# Side-chain recognition between a minibinder and deoxycytidylate deaminase

The target was deoxycytidylate deaminase from Bilateria.

Target sequence: MASVGACIVNKFKRIVGLGYNGFPDNIPDNDDKLPWGKSSEKDADGNVQNKHLYVCHAEMNAIVNKLSVDITGCTMYTTLFPCNECAKLICQSRLGKVVYLKRKDEDDEGKNKAAENMFKMGGIQMV

Starting binder sequence: QEEEEEKEEKEDRAVAKALEKVVGLMQVVFSKSSSSSSSRSSLFSMMKSIMQQELDEAFAKAEQ

Structure prediction before any mutation:
């Protein structure tokens, strides 16, 4: 599983959220339980063998597992630019700034552009 | 005012690089650890402490 991480840091420079990408908690991380492939085809049980249906993004995990009641105005640091779904969570959490290390060379279906638009319209600083 | 923005950007980049380092460590440790949920909670707390230490060092370095 590719390493993607996120942390949320408050104005006192302390970590108030930390997460990395992975399957939901209490689901075994060994590869035999959930699909690691990418397929749009249903199997005999109706399951689509696509890991992206199941993997929780680092940003979501950092927000959901936050260590503070209120993260408004905090800075999120990520190793990869947030997708559009994580951008929604960032906006709804009222974070003030997003700092990313890397971004993909190609923008899958405009998801990165949508995230940028949400941050700009919501007054969330991108660095 | 422009110098303060450059310092803030330097701090942000240092923290982002520290996060990348810690995420790599977490991936290795979690891929090797047992499946106990209490073990994962203790490991997560340790990783948070390590990340906080790396973050403190990144901020201190950026002030130089």
């Amino acid at each position: 599983m590719a390493s993607v991480g996120a942390c949320i840091v408050n104005k006192f420079k302390r970590i108030v959220g930390l997460g990395y990408n992975g399957f939901p908690d209490n689901i075994p991380d060994n590869d035999d339980k959930l699909p690691w492939g990418k397929s749009s085809e249903k199997d005999a049980d109706g399951n689509v063998q696509n890991k992206h249906l199941y993997v929780c993004h680092a940003e979501m995990n950092a927000i959901v597992n936050k260590l503070s009641v209120d993260i408004t105005g905090c800075t999120m640091y990520t190793t990869l630019f947030p997708c559009n779904e994580c951008a929604k969570l960032i906006c709804q959490s009222r974070l003030g700034k997003v700092v990313y290390l890397k971004r993909k060379d190609e923008d899958d279906e405009g998801k990165n552009k949508a995230a940028e638009n949400m941050f700009k319209m919501g007054g969330i600083q991108m660095v | 005012q422009e110098e303060e923005e450059e310092k803030e950007e330097k701090e942000d980049r240092a923290v982002a690089k520290a996060l990348e380092k810690v995420v790599g460590l977490m991936q290795v440790v979690f891929s090797k650890s047992s499946s106990s949920s209490s073990s994962r909670s203790s490991l997560f707390s340790m990783m948070k402490s390590i990340m906080q230490q790396e973050l403190d060092e990144a901020f201190a370095k950026a002030e130089q």

All structures and binding outcomes here were computed, and none was checked by experiment.

## The edges of the first helix

The first mutant carried p.Lys17Thr + p.Gln27Val. In the parent (the best design so far), Lys17 rested on target Leu101, and Gln27 hydrogen-bonded to target Ser3 and the Met1 backbone. When assessed, the mutant was predicted to perform like the parent, which was kept. Both shorter side chains only grazed the target, and binder Leu55 lost some packing, so the original contacts seemed to contribute little.

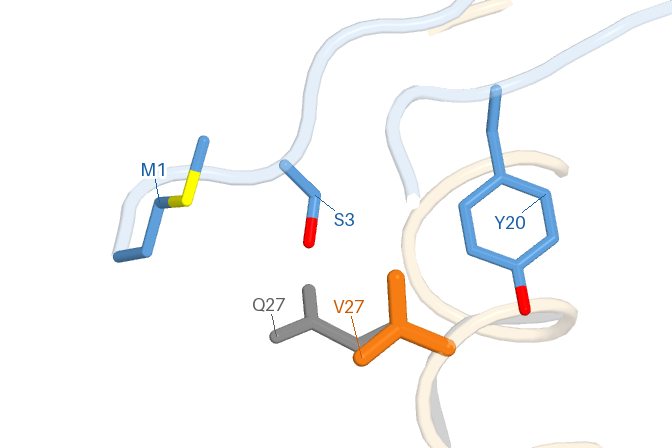
p.Gln27Val beside target Met1, Ser3 and Tyr20, with the old side chain gray, the new one orange and target residues blue. These views use one predicted model apiece and draw its polar contacts as dashes; the discussion ignores those that don't recur across predictions.

Next, p.Glu8Asn + p.Glu63Asn replaced a glutamate salt-bridged to target Lys97 and another that brushed target Lys13. The binder carrying them matched the parent in predicted binding and was not adopted. Asn63 still brushed Lys13, while Asn8 made no lasting contact. The salt bridge was probably expendable because binder Asp12 also paired with Lys97.

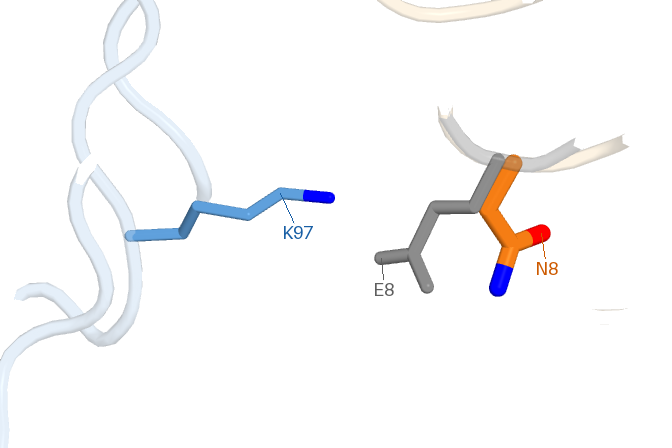
p.Glu8Asn near target Lys97.

## The second helix and the target's Lys13–Ile15 loop

In p.Phe44Arg + p.Gln52Trp + p.Leu55Asp, three contacts changed together. Phe44 had lain on target Leu18, and Leu55 on target Val9, Lys13 and Ile15. Gln52 had hydrogen-bonded to the target backbone at Lys13 and Ile15 while packing against Arg14 and Ile15. After these substitutions, the modelled hold was far looser than the parent's, and they were dropped. The complex could not be placed reliably. Charges on greasy patches and a bulky ring against the loop were all plausible causes.

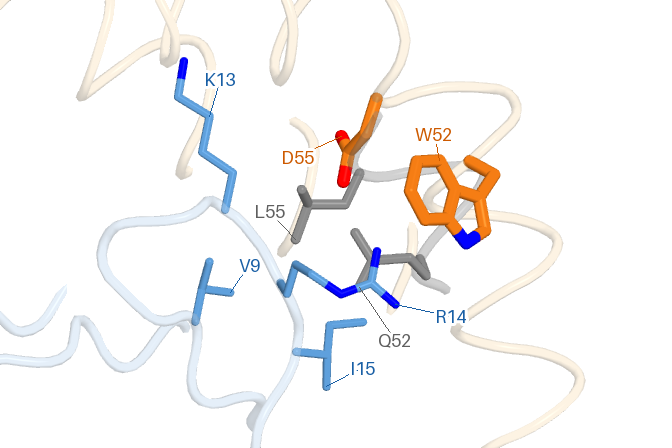
p.Gln52Trp and p.Leu55Asp, laid onto the parent's pose, with target Val9, Lys13, Arg14 and Ile15.

With p.Phe30Val + p.Gln52Val, the binder gave up a ring on target Tyr20 and the glutamine's backbone hydrogen bonds. The prediction was that binding stayed about the same, so the parent remained. Val30 lost contact and Val52 only skimmed target Ile15. Other packing thinned, but binder Arg40 gained hydrogen bonds to the target backbone at Pro24 and Ile27, which may have compensated.

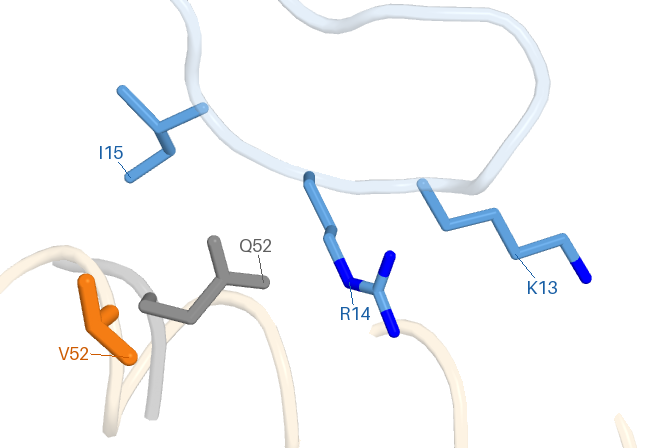
p.Gln52Val beside target Lys13, Arg14 and Ile15.

## The binding face of the first helix

The pair p.Val23Thr + p.Gln27Ile altered a valine lying on target Ser3 and Gly5 and the glutamine bonded to target Met1 and Ser3. On assessment, this mutant was predicted to outperform the parent and took its place. Thr23 added target Val4 to its contacts, and Ile27 traded hydrogen bonds for packing on target Ser3 and Tyr20. Threonine keeps valine's shape but adds a hydroxyl, which may suit this partly polar surface. Neither substitution was tested alone.

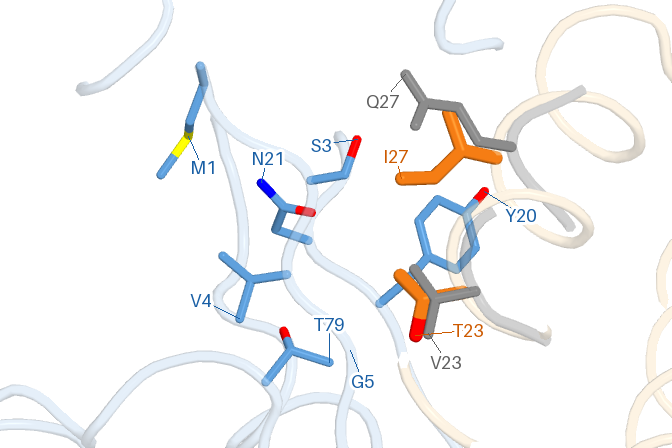
p.Val23Thr and p.Gln27Ile near target Ser3, Val4, Gly5 and Tyr20.

Then p.Glu8Lys + p.Ile27Val reversed the charge facing target Lys97 and shortened the side chain on target Ser3 and Tyr20. The resulting binder equalled the parent in computed binding and was set aside. Lys8 had no stable partner, Val27 retained only Tyr20, and binder Arg13 lost its bond to target Val127. Tolerance of a reversed charge suggested that position 8 was peripheral.

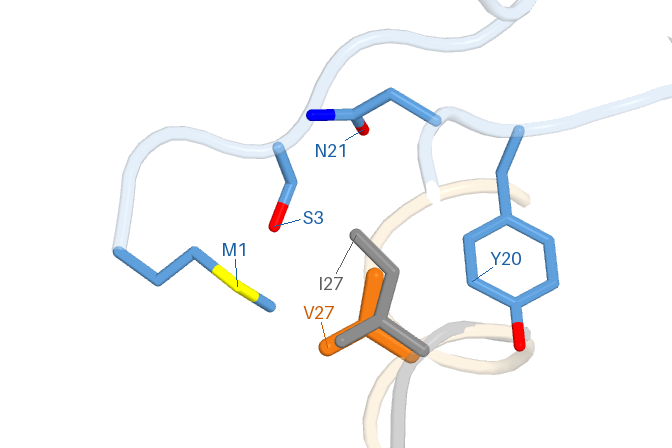
p.Ile27Val near target Ser3 and Tyr20.

The combination p.Glu8Leu + p.Thr23Ser + p.Leu55Trp replaced side chains touching, respectively, target Lys97, the Ser3–Gly5 stretch and Val9. Afterwards, the binder was modelled as holding on far more loosely, and the parent stayed. No dependable pose emerged. Because position 8 had tolerated other changes, the likelier causes were the methyl group lost at 23 or crowding by tryptophan at 55.

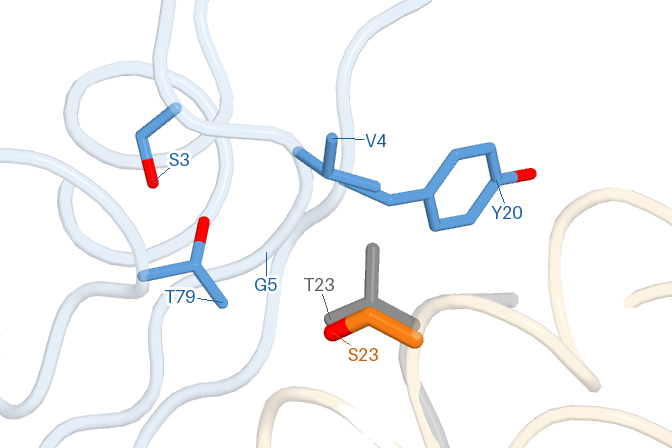
p.Thr23Ser near target Ser3, Val4 and Gly5.

In p.Val15Ile + p.Ala16Val, the original residues sat on target Tyr77 and Leu101, respectively. The expectation from modelling was stronger binding, and this mutant became the parent. Binder Ile15 stayed on Tyr77, while Val16 reached target Tyr100 as well as Leu101. Together, the slightly larger side chains probably filled spare room over this hydrophobic surface.

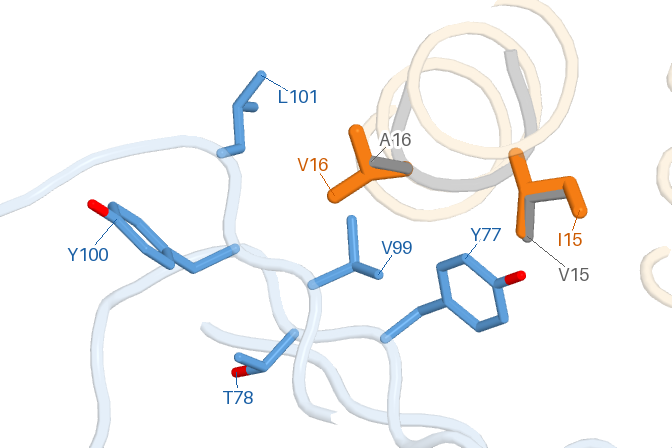
p.Ala16Val and p.Val15Ile near target Tyr77, Tyr100 and Leu101.

The next mutant was p.Ile27Arg + p.Ser33Ala + p.Lys48Arg. Ile27 had packed against target Tyr20, Ser33 had lacked a steady partner, and Lys48 had lain on target Leu18 and Leu67. The assessment predicted that it outperformed the parent, and all three substitutions were carried forward. Arg27 hydrogen-bonded to target Ser3 and to both the side chain and backbone of Asn21. Arg48 added packing on target Ile15, while Ala33 stayed uninvolved. Arginine's reach and multiple donors plausibly suited the polar site, although no substitution was isolated.

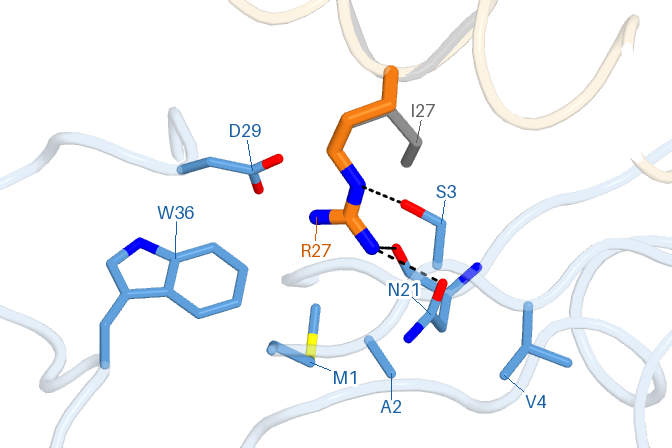
p.Ile27Arg near target Ser3, Asn21 and Asp29.

## The second helix along target Lys13, Ile15 and Leu18

The substitutions p.Ser35Gly + p.Arg48Leu changed a loop serine without steady contacts and the arginine spanning target Ile15, Leu18 and Leu67. A binder bearing both was predicted to match the parent, which was retained. Gly35 remained free, and Leu48 kept Leu18 and Leu67. This implied that position 48 offered mainly aliphatic packing and did not need a charge.

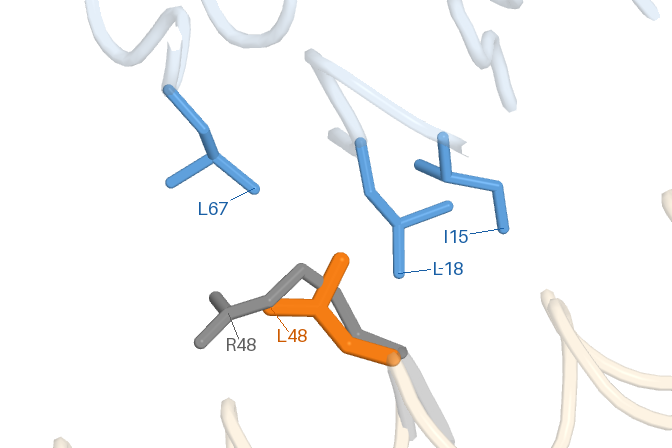
p.Arg48Leu near target Ile15, Leu18 and Leu67.

With p.Arg13Trp + p.Arg48Trp, rings replaced an arginine bonded to the target backbone at Tyr100 and Val127 and the arginine on target Ile15, Leu18 and Leu67. After this change, the computed grip was looser, and the parent stood. Trp48 spread further, onto target Val16 and Gly17. Trp13, however, merely packed against target Leu101, and binder Val16 lost target Tyr100. The wider contact apparently did not repay the lost hydrogen bonds, or the rings fitted poorly.

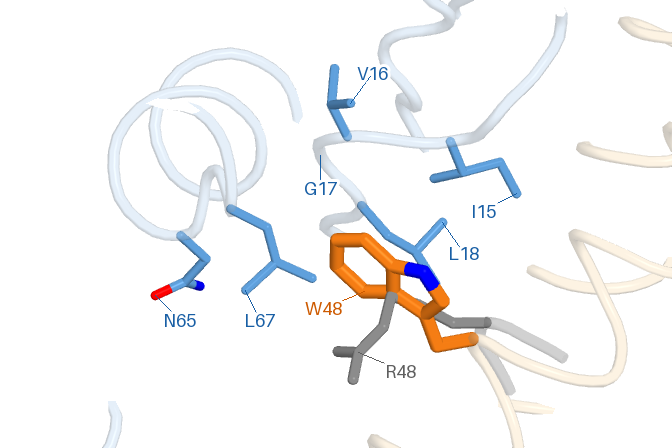
p.Arg48Trp near target Ile15, Val16, Gly17, Leu18 and Leu67.

The pair p.Ser35Gly + p.Phe59Asp repeated the change at the free loop serine and replaced a ring resting on target Lys13. The prediction was weaker binding, so it was not kept. Asp59 and binder Glu11 both formed salt bridges with Lys13, while binder Met26 lost target Leu18 and Tyr20. As Gly35 had been tolerated before, Asp59 was the likely cause: covering the lysine's hydrocarbon stem may matter more than pairing with its charge.

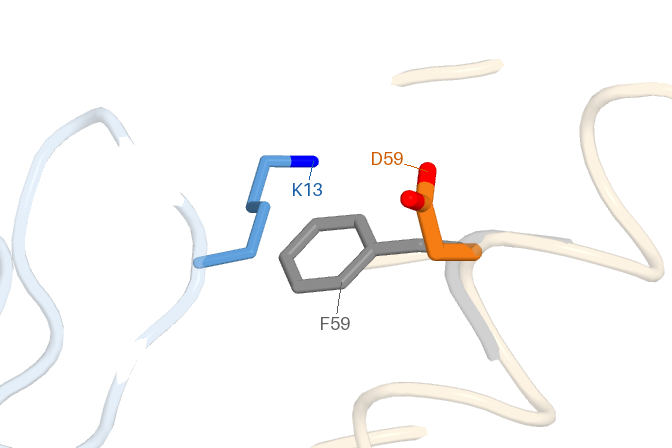
p.Phe59Asp beside target Lys13.

In p.Phe30Met + p.Arg40Leu + p.Gln52His, Phe30 had packed against target Tyr20, Arg40 had grazed target Tyr20 and Asp25, and Gln52 had bonded to the target's Lys13–Ile15 backbone. When assessed, the mutant was predicted to underperform the parent by far and was discarded. Met30 hardly reached Tyr20, Leu40 lost contact, and His52 only packed on target Ile15. Valines at 30 and 52 had been tolerated, so histidine may have fitted badly, or Leu40 may have removed the backup that Arg40 offered then.

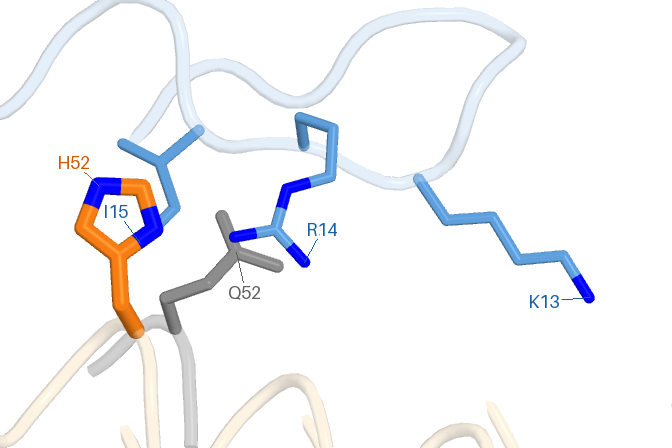
p.Gln52His beside target Lys13, Arg14 and Ile15.

Next came p.Glu20Asp + p.Arg48His + p.Leu55Met. Glu20 had touched target Leu101 and paired with Lys102, Arg48 had covered target Ile15, Leu18 and Leu67, and Leu55 had met target Val9 and Ile15. The binder carrying them fell short of the parent in modelled binding and was dropped. Asp20 packed against target Thr79 and Leu101 without the salt bridge. His48 bonded to the target's Ile15 backbone but left both leucines, while Met55 preserved its contacts. Shorter reach at 20 and lost hydrophobic cover at 48 could each have contributed.

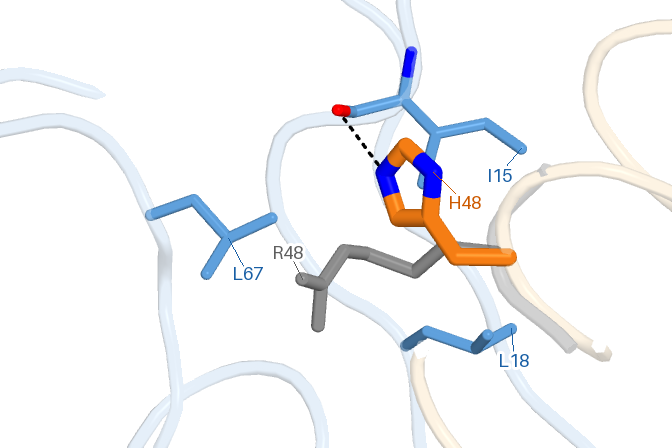
p.Arg48His near target Ile15, Leu18 and Leu67.

## Both helices and the connecting loop

The substitutions p.Arg27Lys + p.Gln52Arg replaced the hydrogen-bond partners of target Ser3 and Asn21 and of the target's Lys13–Ile15 backbone. After them, the predicted hold was much looser, and the parent was kept. Lys27 only packed against Ser3, and Arg52 scarcely met target Arg14 and Ile15. Both sets of hydrogen bonds had gone, and the new positive charge beside an already basic loop probably added repulsion.

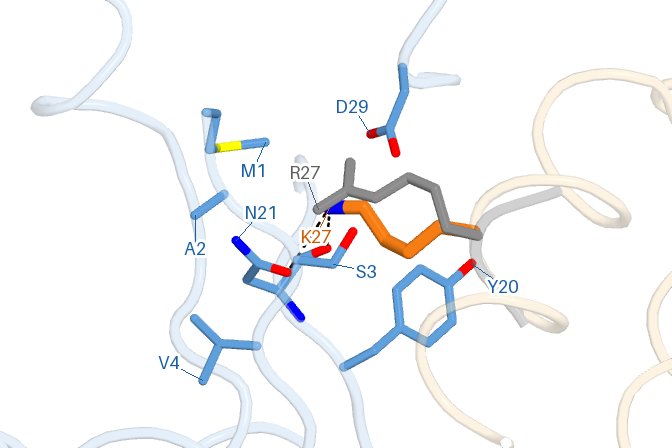
p.Arg27Lys near target Ser3 and Asn21.

In p.Thr23His + p.Met51Trp, the old residues lay on the target's Ser3–Gly5 stretch and on its Ile15, respectively. The computed expectation was far weaker binding, and the pair was rejected. His23 gained hydrogen bonds to target Ser3 and packing on Thr79, Trp51 moved onto target Cys7 and Leu18, and binder Leu55 lost target Val9. The added contacts did not explain the result, though the larger rings may have propped the helices away from their best fit.

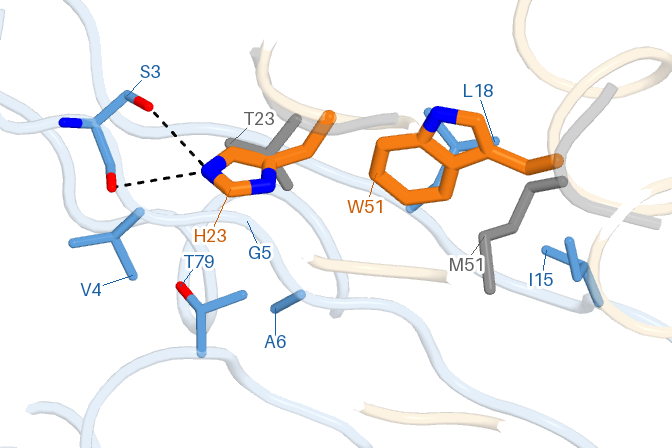
p.Thr23His and p.Met51Trp near target Ser3, Ile15, Leu18 and Thr79.

The combination p.Ser31Lys + p.Ser35Gly + p.Ser36Asp changed three serines with no steady target contact. On assessment, it was predicted to perform like the parent, which remained. None of the replacements engaged the target, consistent with this segment lying outside the interface.

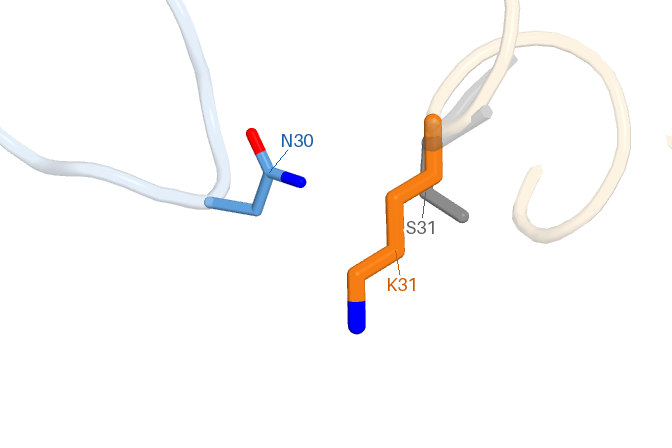
p.Ser31Lys near target Asn30.

## What the target favored

The best design carried p.Val15Ile + p.Ala16Val + p.Val23Thr + p.Gln27Arg + p.Ser33Ala + p.Lys48Arg. It had a confidently modelled interface and was predicted to bind far better than the starting binder.

Final binder sequence: QEEEEEKEEKEDRAIVKALEKVTGLMRVVFSKASSSSSSRSSLFSMMRSIMQQELDEAFAKAEQ

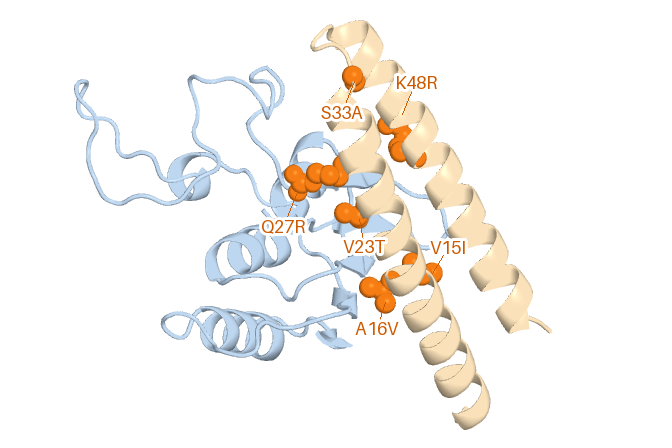
The whole final complex, with the target pale blue, the binder pale orange and side chains that differ from the start as orange spheres.

On the first helix, the predictions favored medium hydrophobic side chains at 15 and 16, over target Tyr77, Tyr100 and Leu101, and a compact branched residue at 23, over target Ser3–Gly5. Long polar side chains flanked them: Arg13 to the target backbone, Glu20 to target Lys102, and Arg27 to target Ser3 and Asn21. Binder Asp12 and Leu19 made extensive contacts but were never varied.

On the second helix, they favored an aliphatic stem at 48, methionine at 51, leucine at 55 and phenylalanine at 59, covering target Val9, Lys13, Ile15, Leu18 and Leu67. Position 52 suited glutamine and tolerated valine. Positions 8, 17 and 63 and the loop serines tested appeared permissive.

With the caution that substitutions always came in groups, the predictions argued against rings at 13, 23, 48, 51, 52 or 55, a positive charge at 52, and aspartate in place of hydrophobic packing at 55 or 59.